The target is Sigma factor-binding protein Crl from Plesiomonas shigelloides.

Target sequence: MLVLGQPRSKLIRKLTALGPYLRESQCLEQQFFFDCLAVCANPRLPTEKREFWGWWLELQADADRQALTYQYRFGFYDKNGDWLEKPLPDKTIADEVHNTLRVFYPRLRQLLHSLEIELQPAPGVCGIDLNTAA

Starting antibody Fv, with the heavy and light chains each numbered sequentially: VH: QVQLKESGPGLVAPSQSLSITCTVSGFSLTDYNVNWIRQPPGKGLEWLGMILPDGSTEYNSALKSRLSITKDNSKSQVFLKMNSLQTDDTARYYCARQGDFFKNFFNFDYWGQGTLVTVSA VL: DIQMTQTTSSLSASLGDRVTISCRASHDINNFLNWYQQKPDGTLKLLIYYTNKLQSGVPSRFSGSGSGTDYSLTISNLEQEDVATYFCQQSLNVLTTFGGGTKLEIK

Predicted structure:
């Protein structure tokens, strides 16, 4: 199966090499899903009860533009790993969470450009400036 | 404390294969990437490739056809194999841990001492 | 591929000096620039990552700066133990690459 001219298995391998964020079981044939558990909300809790502020990011193939389009959300992962879209609670946590995405985004873009794939925002995506250094 | 140590053959004939073992301690191979880097005598550093916690690999594209990186998580060992050696593969070979998994700056925060491999007839 | 250049291959300075080592990338690397110290025995150590973040256990006299294609490592108050070769590394691309190194000597 090809995704924007690339074997899907090759693209998955390359995306996996960017870091621990790709969730292959949540990917579809033309769609790739990433998440990041960026900041532990209460590190004093036992590991199995820990919850995290973080984000998810989704790429969708758009063959007409020879691009993957992205959308993302910031929020909260509960102790079961379930997503809750919640406002980040303060500036310190927000800066840390935002910065993990700012570190990931340029590396993702560079990888995709090396495969002749553009990275573009999905229609209506609104968020932080991903070009600001972390 | 985090440690990495390379063990290799020292001297290898041209056209033969190189095998080097990196033994690690103080961290789990299921939590960190391990990278291989080499340095020819008097020259700079060249990244060879890496192995991820899940066992997937990435290689320097210029060397990919000759390289294989594997590991044994239970023995805390990472293995580098390089085929079809030539004299310009003479170098000190290092293994290095990639830093903070979740920050992913692709920095090498702990290095082995390196092992010299000489390719000579 | 992203090539990294350290134009100065050797640098000589006095104890207590402020020394700056330069590194240039062939492409904008978005602050994905790390610095390593290699002692004469071949031992390598991470000093600075992501342009200006100090690695744990590294003295505060080491600092990093730069953006785009141009980056620097600064050593303030040079000490004898700082005799080493310094390498920059770009980590924007999965194919990570290093500069050629700058050897620092004490006069």
């Amino acid at each position: 199966m090809l995704v924007l001219g690339q074997p899907r298995s090759k693209l998955i391998r390359k995306l996996t090499a960017l870091g621990p964020y790709l969730r292959e079981s949540q990917c579809l044939e033309q769609q790739f899903f990433f998440d990041c558990l960026a900041v532990c909300a209460n590190p004093r809790l036992p590991t199995e009860k820990r919850e995290f502020w973080g984000w998810w990011l989704e790429l969708q193939a758009d063959a007409d533009r020879q691009a993957l389009t992205y959308q993302y959300r910031f929020g909260f992962y509960d102790k079961n790993g379930d997503w809750l879209e919640k406002p980040l609670p303060d500036k310190t946590i927000a800066d840390e969470v935002h910065n993990t995405l700012r570190v990931f985004y340029p590396r993702l873009r560079q990888l995709l450009h090396s495969l002749e794939i553009e990275l573009q925002p999905a229609p209506g995506v609104c968020g932080i400036d991903l070009n600001t250094a972390a | 404390q985090v440690q990495l140590k390379e063990s290799g053959p020292g001297l290898v004939a041209p056209s033969q294969s190189l095998s080097i073992t990196c033994t690690v301690s103080g961290f789990s191979l299921t939590d960190y990437n391990v990278n291989w880097i080499r340095q020819p005598p008097g020259k700079g550093l060249e990244w060879l490739g890496m192995i991820l916690p899940d066992g997937s690999t990435e290689y320097n594209s210029a060397l990919k056809s000759r390289l294989s990186i594997t590991k044994d998580n239970s023995k805390s060992q990472v293995f580098l194999k390089m085929n079809s050696l030539q004299t310009d593969d003479t170098a000190r070979y290092y293994c290095a841990r990639q830093g903070d998994f979740f920050k992913n700056f692709f920095n090498f925060d702990y290095w082995g001492q390196g092992t010299l491999v000489t390719v000579s007839a | 591929d992203i090539q990294m250049t350290q134009t100065t291959s050797s640098l000589s300075a006095s104890l207590g000096d402020r020394v700056t080592i330069s590194c240039r990338a062939s492409h904008d690397i978005n602050n994905f620039l790390n610095w390593y110290q290699q002692k004469p025995d071949g031992t390598l150590k991470l000093l600075i990552y992501y342009t200006n973040k100090l690695q744990s256990g590294v003295p505060s006299r080491f600092s990093g700066s730069g953006s785009g294609t141009d980056y620097s490592l600064t050593i303030s108050n040079l000490e004898q133990e700082d005799v080493a070769t310094y390498f920059c590394q770009q980590s924007l691309n999965v194919l990570t690459t290093f500069g050629g190194g700058t050897k620092l000597e004490i006069k």

Every structure and binding outcome described here comes from computation, and none has been measured.

## Step 1: light N93R

Light N93R, in CDR-L3, is predicted to destabilize the complex severely relative to the starting design, our first reference. The asparagine only grazes target R107 and Q110, while the arginine variant yields no reliable bound structure. A long, positive side chain may be hard to accommodate beside the target's own arginine.

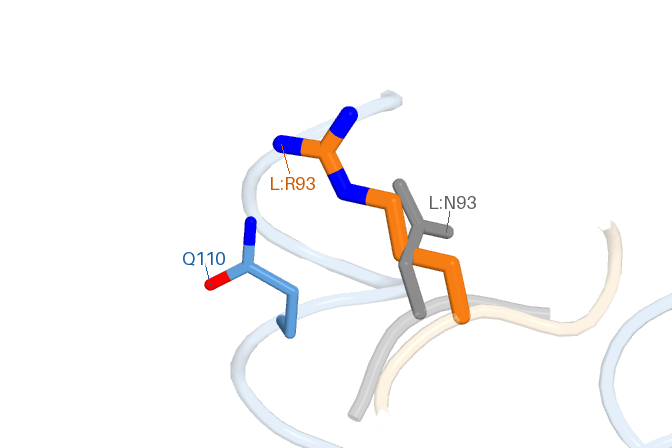
Light N93R near target Q110, with the old side chain in gray, the new one in orange and target residues in blue. These views use one predicted model apiece and draw its polar contacts as dashes; some don't hold up in repeat predictions, and the text doesn't count them.

## Step 2: light F32Y

The calculation strongly disfavors light F32Y, in CDR-L1. The phenylalanine rests against V103, P106 and R107 on a target helix, a largely nonpolar surface that includes the arginine's hydrocarbon stem. With tyrosine, the antibody cannot be placed confidently, so we can only infer that the added hydroxyl suits this patch poorly.

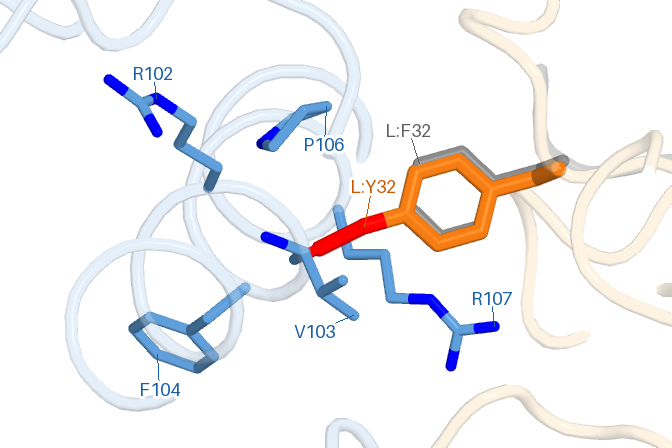
Light F32Y with target R102, V103, F104, P106 and R107.

## Step 3: light F32N

With light F32N, predicted affinity decreases sharply. No dependable pose emerges to inspect, but a small polar amide would be unlikely to cover target V103, P106 and R107 as the ring does.

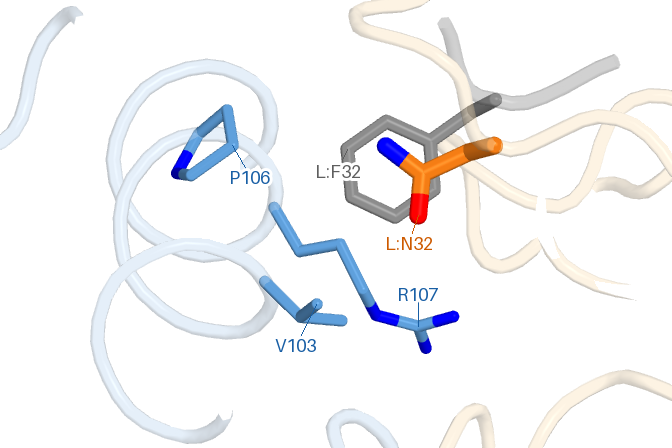
Light F32N with target V103, P106 and R107.

## Step 4: light F32W

Light F32W is also predicted to destabilize the complex greatly, and its binding arrangement is uncertain. Tryptophan is aromatic, but it is larger than phenylalanine and carries a polar NH. Taken together, these substitutions suggest that the patch at target V103, P106 and R107 selects for both size and nonpolar character. Light F32 stays.

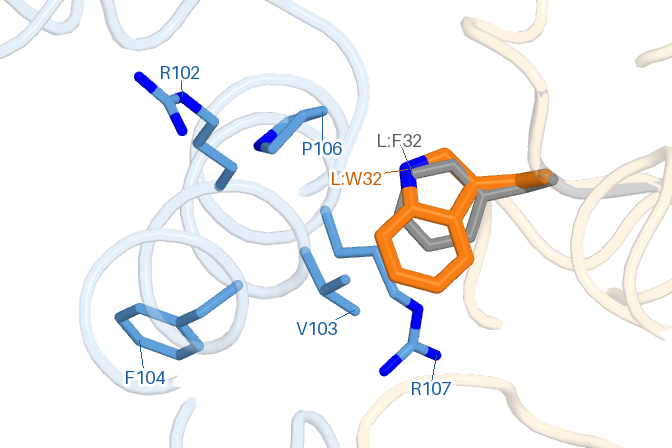
Light F32W, laid onto the earlier design's pose, with target V103, F104, P106 and R107.

## Step 5: heavy F102L

Heavy F102L, in CDR-H3, is favored by the calculation. The phenylalanine lies against P20 in a target loop and makes a backbone hydrogen bond to target Y21. Leucine keeps the bond and gives up the P20 packing. A lost contact does not explain a gain, though a smaller hydrophobic side chain may let CDR-H3 settle more comfortably. This variant becomes the reference.

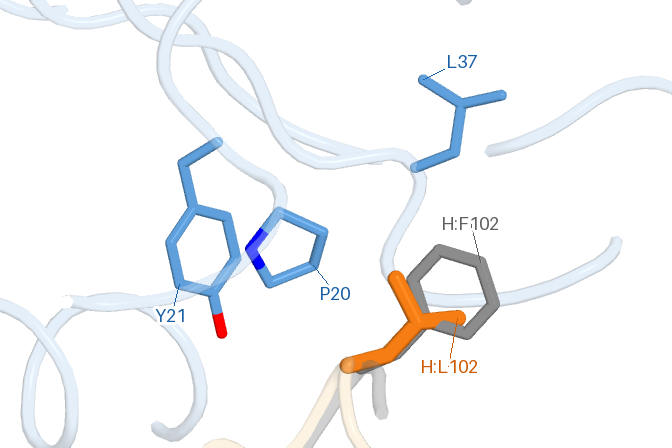
Heavy F102L with target P20, Y21 and L37.

## Step 6: heavy N104I

Predicted affinity decreases steeply with heavy N104I, also in CDR-H3. In the starting design, this asparagine hydrogen-bonds to the backbone of target L18 and packs against Y21, but in the current reference it merely brushes target V103. Isoleucine makes glancing contact with target G19, P20, V103 and F104, while heavy M50 loses its packing on target A17. The branched hydrophobic residue may disturb the wider fit without finding a firm seat of its own.

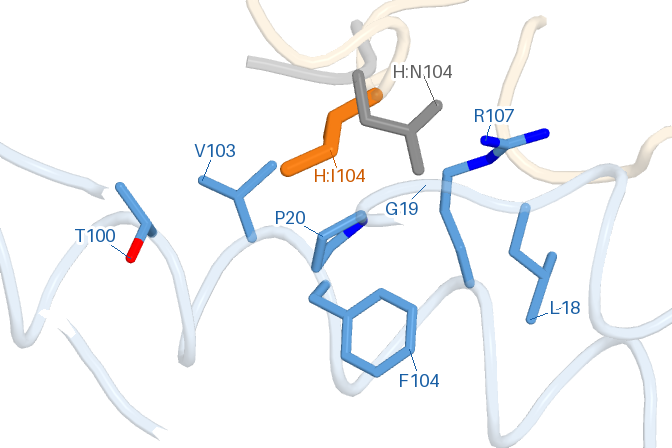
Heavy N104I with target G19, P20, V103 and F104.

## Step 7: light F32Y with heavy L102

Light F32Y, now made in the reference carrying heavy L102, is heavily disfavored by the calculation. Tyrosine hydrogen-bonds to the backbone of target V103 and retains packing on V103 and R107. However, it loses the phenylalanine's contact with P106, and the antibody shifts on the target. The new bond apparently cannot pay for the poorer fit.

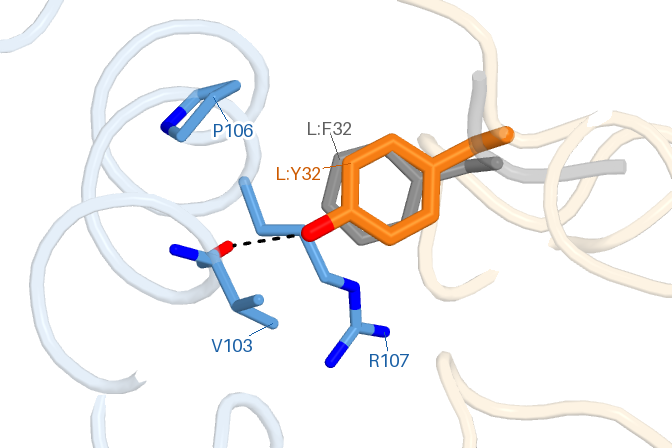
Light F32Y with target V103, P106 and R107.

## Step 8: heavy N104L

Heavy N104L is predicted to destabilize the complex, though less severely than isoleucine. Where asparagine just reaches target V103, leucine packs against target Y21 and F104. These added contacts do not account for the result. Since both hydrophobic replacements fare worse, the small polar residue may help CDR-H3 hold its shape, and it is retained.

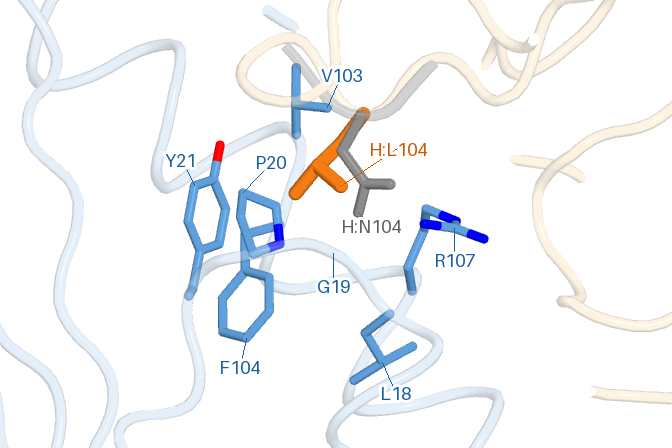
Heavy N104L with target Y21, V103 and F104.

## Step 9: light L92W

For light L92W, in CDR-L3, the decrease in predicted affinity is large. Leucine fits against target P106, R107 and Q110, and its backbone hydrogen-bonds to R107. The tryptophan variant has no trustworthy pose. Its broad, rigid ring is probably too bulky for this place beside the helix.

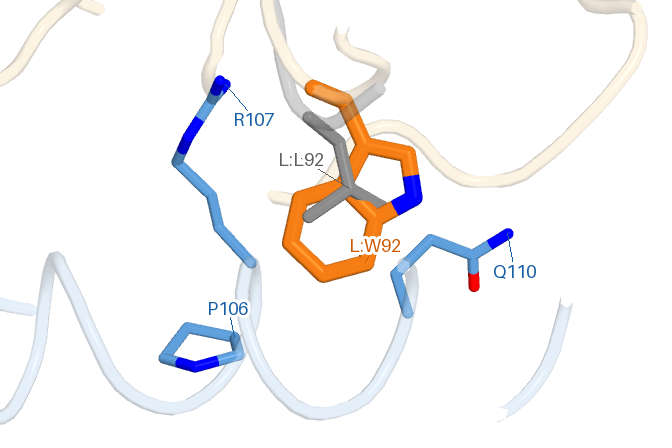
Light L92W with target P106, R107 and Q110.

## Step 10: heavy L102K

The calculation disfavors heavy L102K. Lysine preserves the backbone hydrogen bond to target Y21 and adds a bond to the backbone of target L37. One possible explanation is that a single hydrogen bond does not repay the cost of drawing a charged group out of water. Leucine remains in the reference.

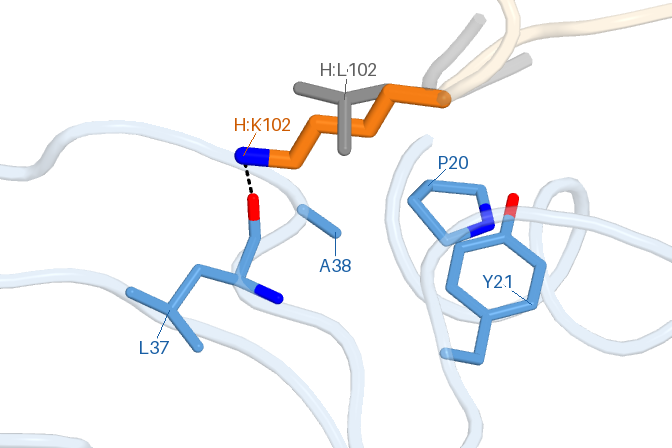
Heavy L102K with target P20, Y21, L37 and A38.

## Step 11: light N93A

Light N93A is predicted to stabilize the complex. Alanine, like asparagine, has only marginal contact with target R107 and Q110, so the contacts offer no explanation. A minimal side chain may ease crowding or suit the conformation of CDR-L3, which would also fit the result with arginine. The reference now carries heavy L102 and light A93.

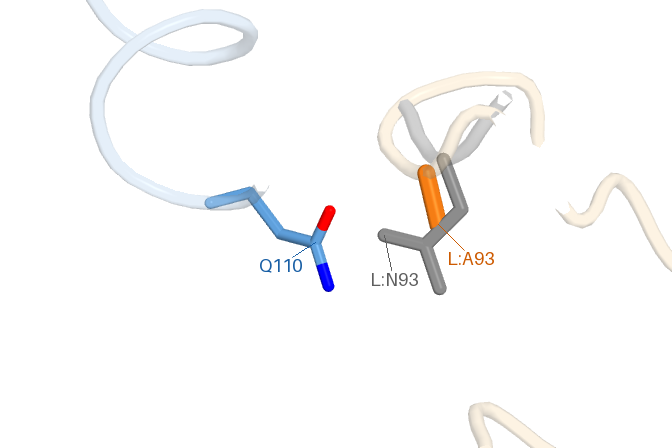
Light N93A near target Q110.

## Step 12: light F32Y with heavy L102 and light A93

In the updated reference, light F32Y again brings a large decrease in predicted affinity. Tyrosine bonds to the backbone of target V103 and packs on V103 and R107, but gives up P106. Elsewhere, heavy L102 gains packing on target T100, which does not rescue the variant. The same outcome in three backgrounds strengthens the inference that this site prefers a ring without a hydroxyl.

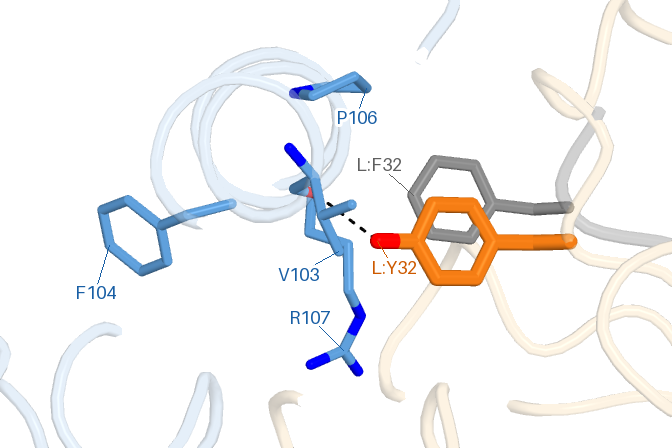
Light F32Y with target V103, F104, P106 and R107.

## Step 13: heavy F106E

Heavy F106E, in CDR-H3, is disfavored by the calculation. Phenylalanine packs on target R107, and glutamate keeps that contact while adding a salt bridge. The charge pairing looks attractive, yet glutamate is costly to desolvate and offers less nonpolar surface. An aromatic face seems to be the better partner for the arginine here.

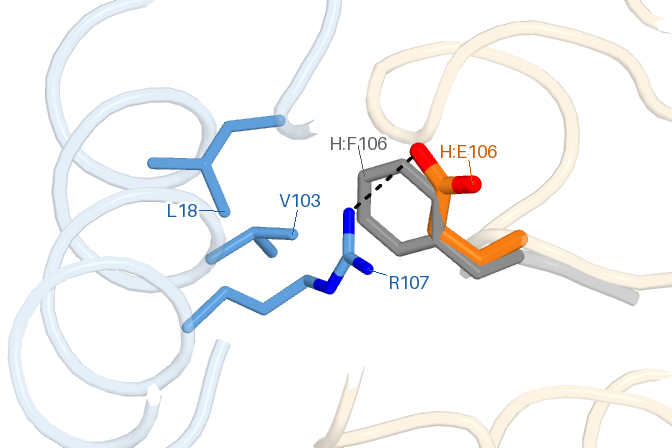
Heavy F106E with target L18, V103 and R107.

## Step 14: heavy F105E

Next door, heavy F105E leaves predicted affinity essentially unchanged. Phenylalanine leans on target V103, whereas glutamate has no persistent contact with the target. That packing therefore appears to contribute little, perhaps because the position lies near solvent. With no clear gain, the reference keeps heavy F105.

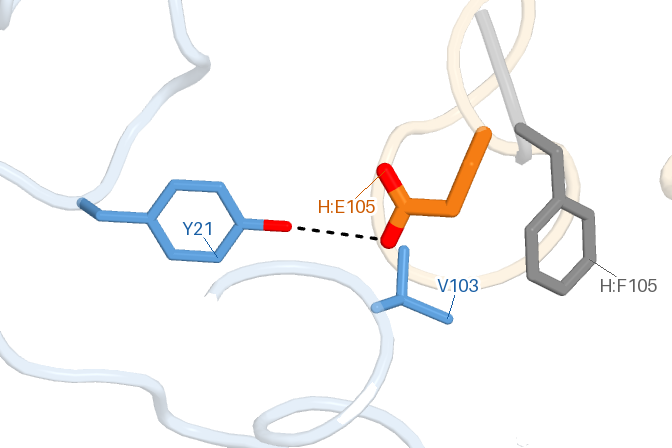
Heavy F105E with target Y21 and V103.

## Step 15: heavy F101N

Predicted affinity increases with heavy F101N, in CDR-H3. The phenylalanine's packing on target P20 disappears, and asparagine only skims Y21. The gains come from its neighbors: heavy D100 now packs on P20 and makes a backbone hydrogen bond to Y21, while heavy L102 packs on target T100. Removing the ring plausibly lets the whole loop seat better. This substitution joins the other two in the reference.

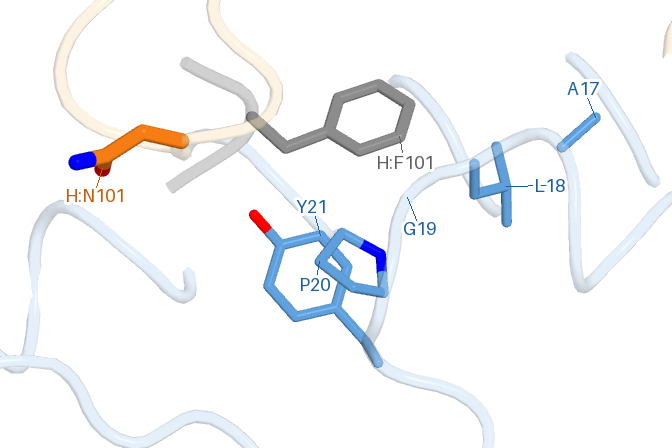
Heavy F101N with target G19, P20 and Y21.

## Step 16: light A93V

Light A93V is predicted to destabilize the complex by a wide margin. Valine turns alanine's faint contact with target Q110 into real packing, so a shortage of contact is not the explanation. Its branching close to the backbone may crowd the helix or strain CDR-L3. Alanine, the smallest residue tried here, is kept.

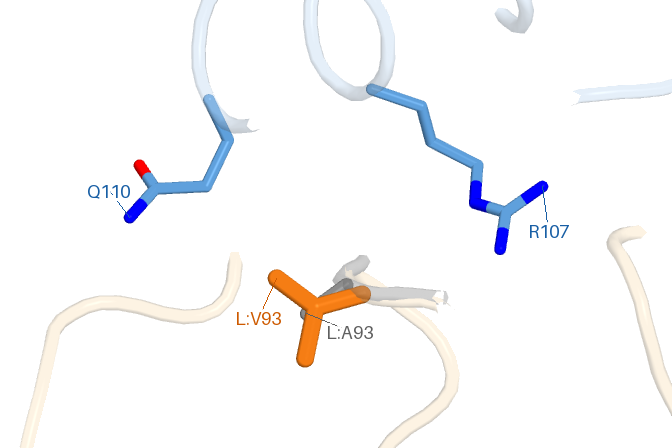
Light A93V with target R107 and Q110.

## Step 17: heavy E58F

The calculation strongly disfavors heavy E58F, in CDR-H2. Glutamate forms a salt bridge with target K14 and packs on A17, and with phenylalanine no convincing pose is found. The substitution removes the negative charge facing a basic stretch of helix, R13 and K14, and adds bulk. Either change could contribute, and heavy E58 stays.

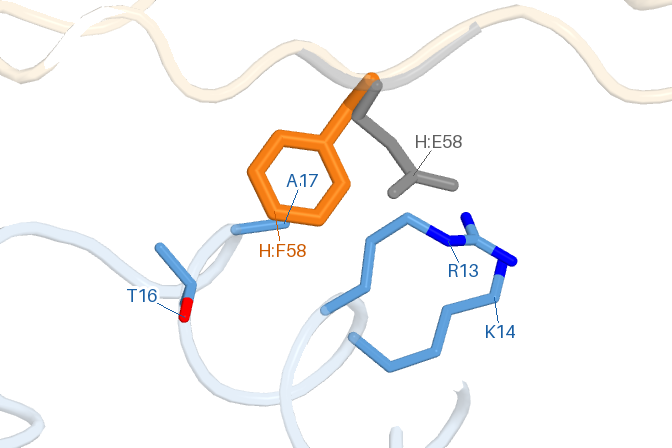
Heavy E58F, laid onto the earlier design's pose, with target R13, K14, T16 and A17.

## The resulting design

The best design is the reference from step 15, carrying heavy F101N, heavy F102L and light N93A. The calculation favors it strongly over the start, and its interface is predicted with confidence.

Final sequence: VH: QVQLKESGPGLVAPSQSLSITCTVSGFSLTDYNVNWIRQPPGKGLEWLGMILPDGSTEYNSALKSRLSITKDNSKSQVFLKMNSLQTDDTARYYCARQGDNLKNFFNFDYWGQGTLVTVSA VL: DIQMTQTTSSLSASLGDRVTISCRASHDINNFLNWYQQKPDGTLKLLIYYTNKLQSGVPSRFSGSGSGTDYSLTISNLEQEDVATYFCQQSLAVLTTFGGGTKLEIK

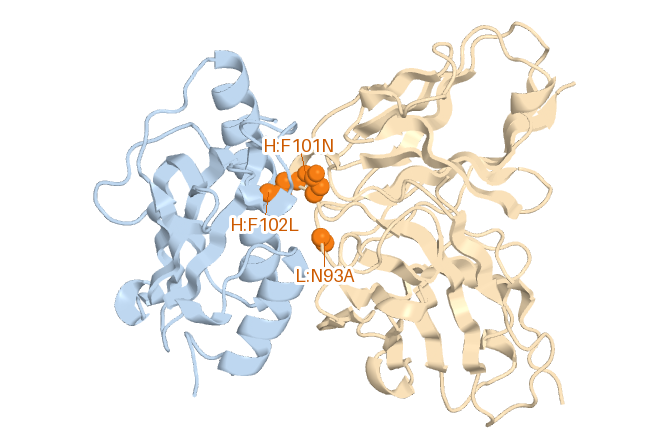
The final complex, with the target in pale blue, the antibody in pale orange and the side chains that differ from the start as orange spheres.

## What the target wants from a binder

On the target helix bearing V103, P106, R107 and Q110, the predictions favor closely fitted nonpolar side chains: light F32, light L92 and heavy F106. Backbone hydrogen bonds from light S91 and L92 to R107 accompany this packing. Light position 93 does best with alanine, while heavy position 105 tolerates either phenylalanine or glutamate.

At the target loop containing P20 and Y21, they favor less bulk in CDR-H3, with asparagine at heavy 101, leucine at 102 and the original asparagine at 104. In the final model, heavy D100 and L102 both make backbone hydrogen bonds to Y21, and L102 also packs on target Y21, T100, V103 and F104.

Opposite target K14, they favor keeping the acidic heavy E58. Other modelled contacts go untested by substitution, including heavy M50 and light V94 on target A17, heavy L52 on T16, light Y50 on A134, and the salt bridge from heavy K103 to E96.

The predictions argue against larger or more polar replacements for light F32, tryptophan at light 92, valine or arginine at light 93, leucine or isoleucine at heavy 104, lysine at heavy 102, glutamate at heavy 106 and phenylalanine at heavy 58. Several of these add a hydrogen bond, a salt bridge or extra packing and still fare worse, whereas every retained substitution makes a side chain smaller. On this surface, the predictions favor preserving the fit of the loops over adding individual contacts.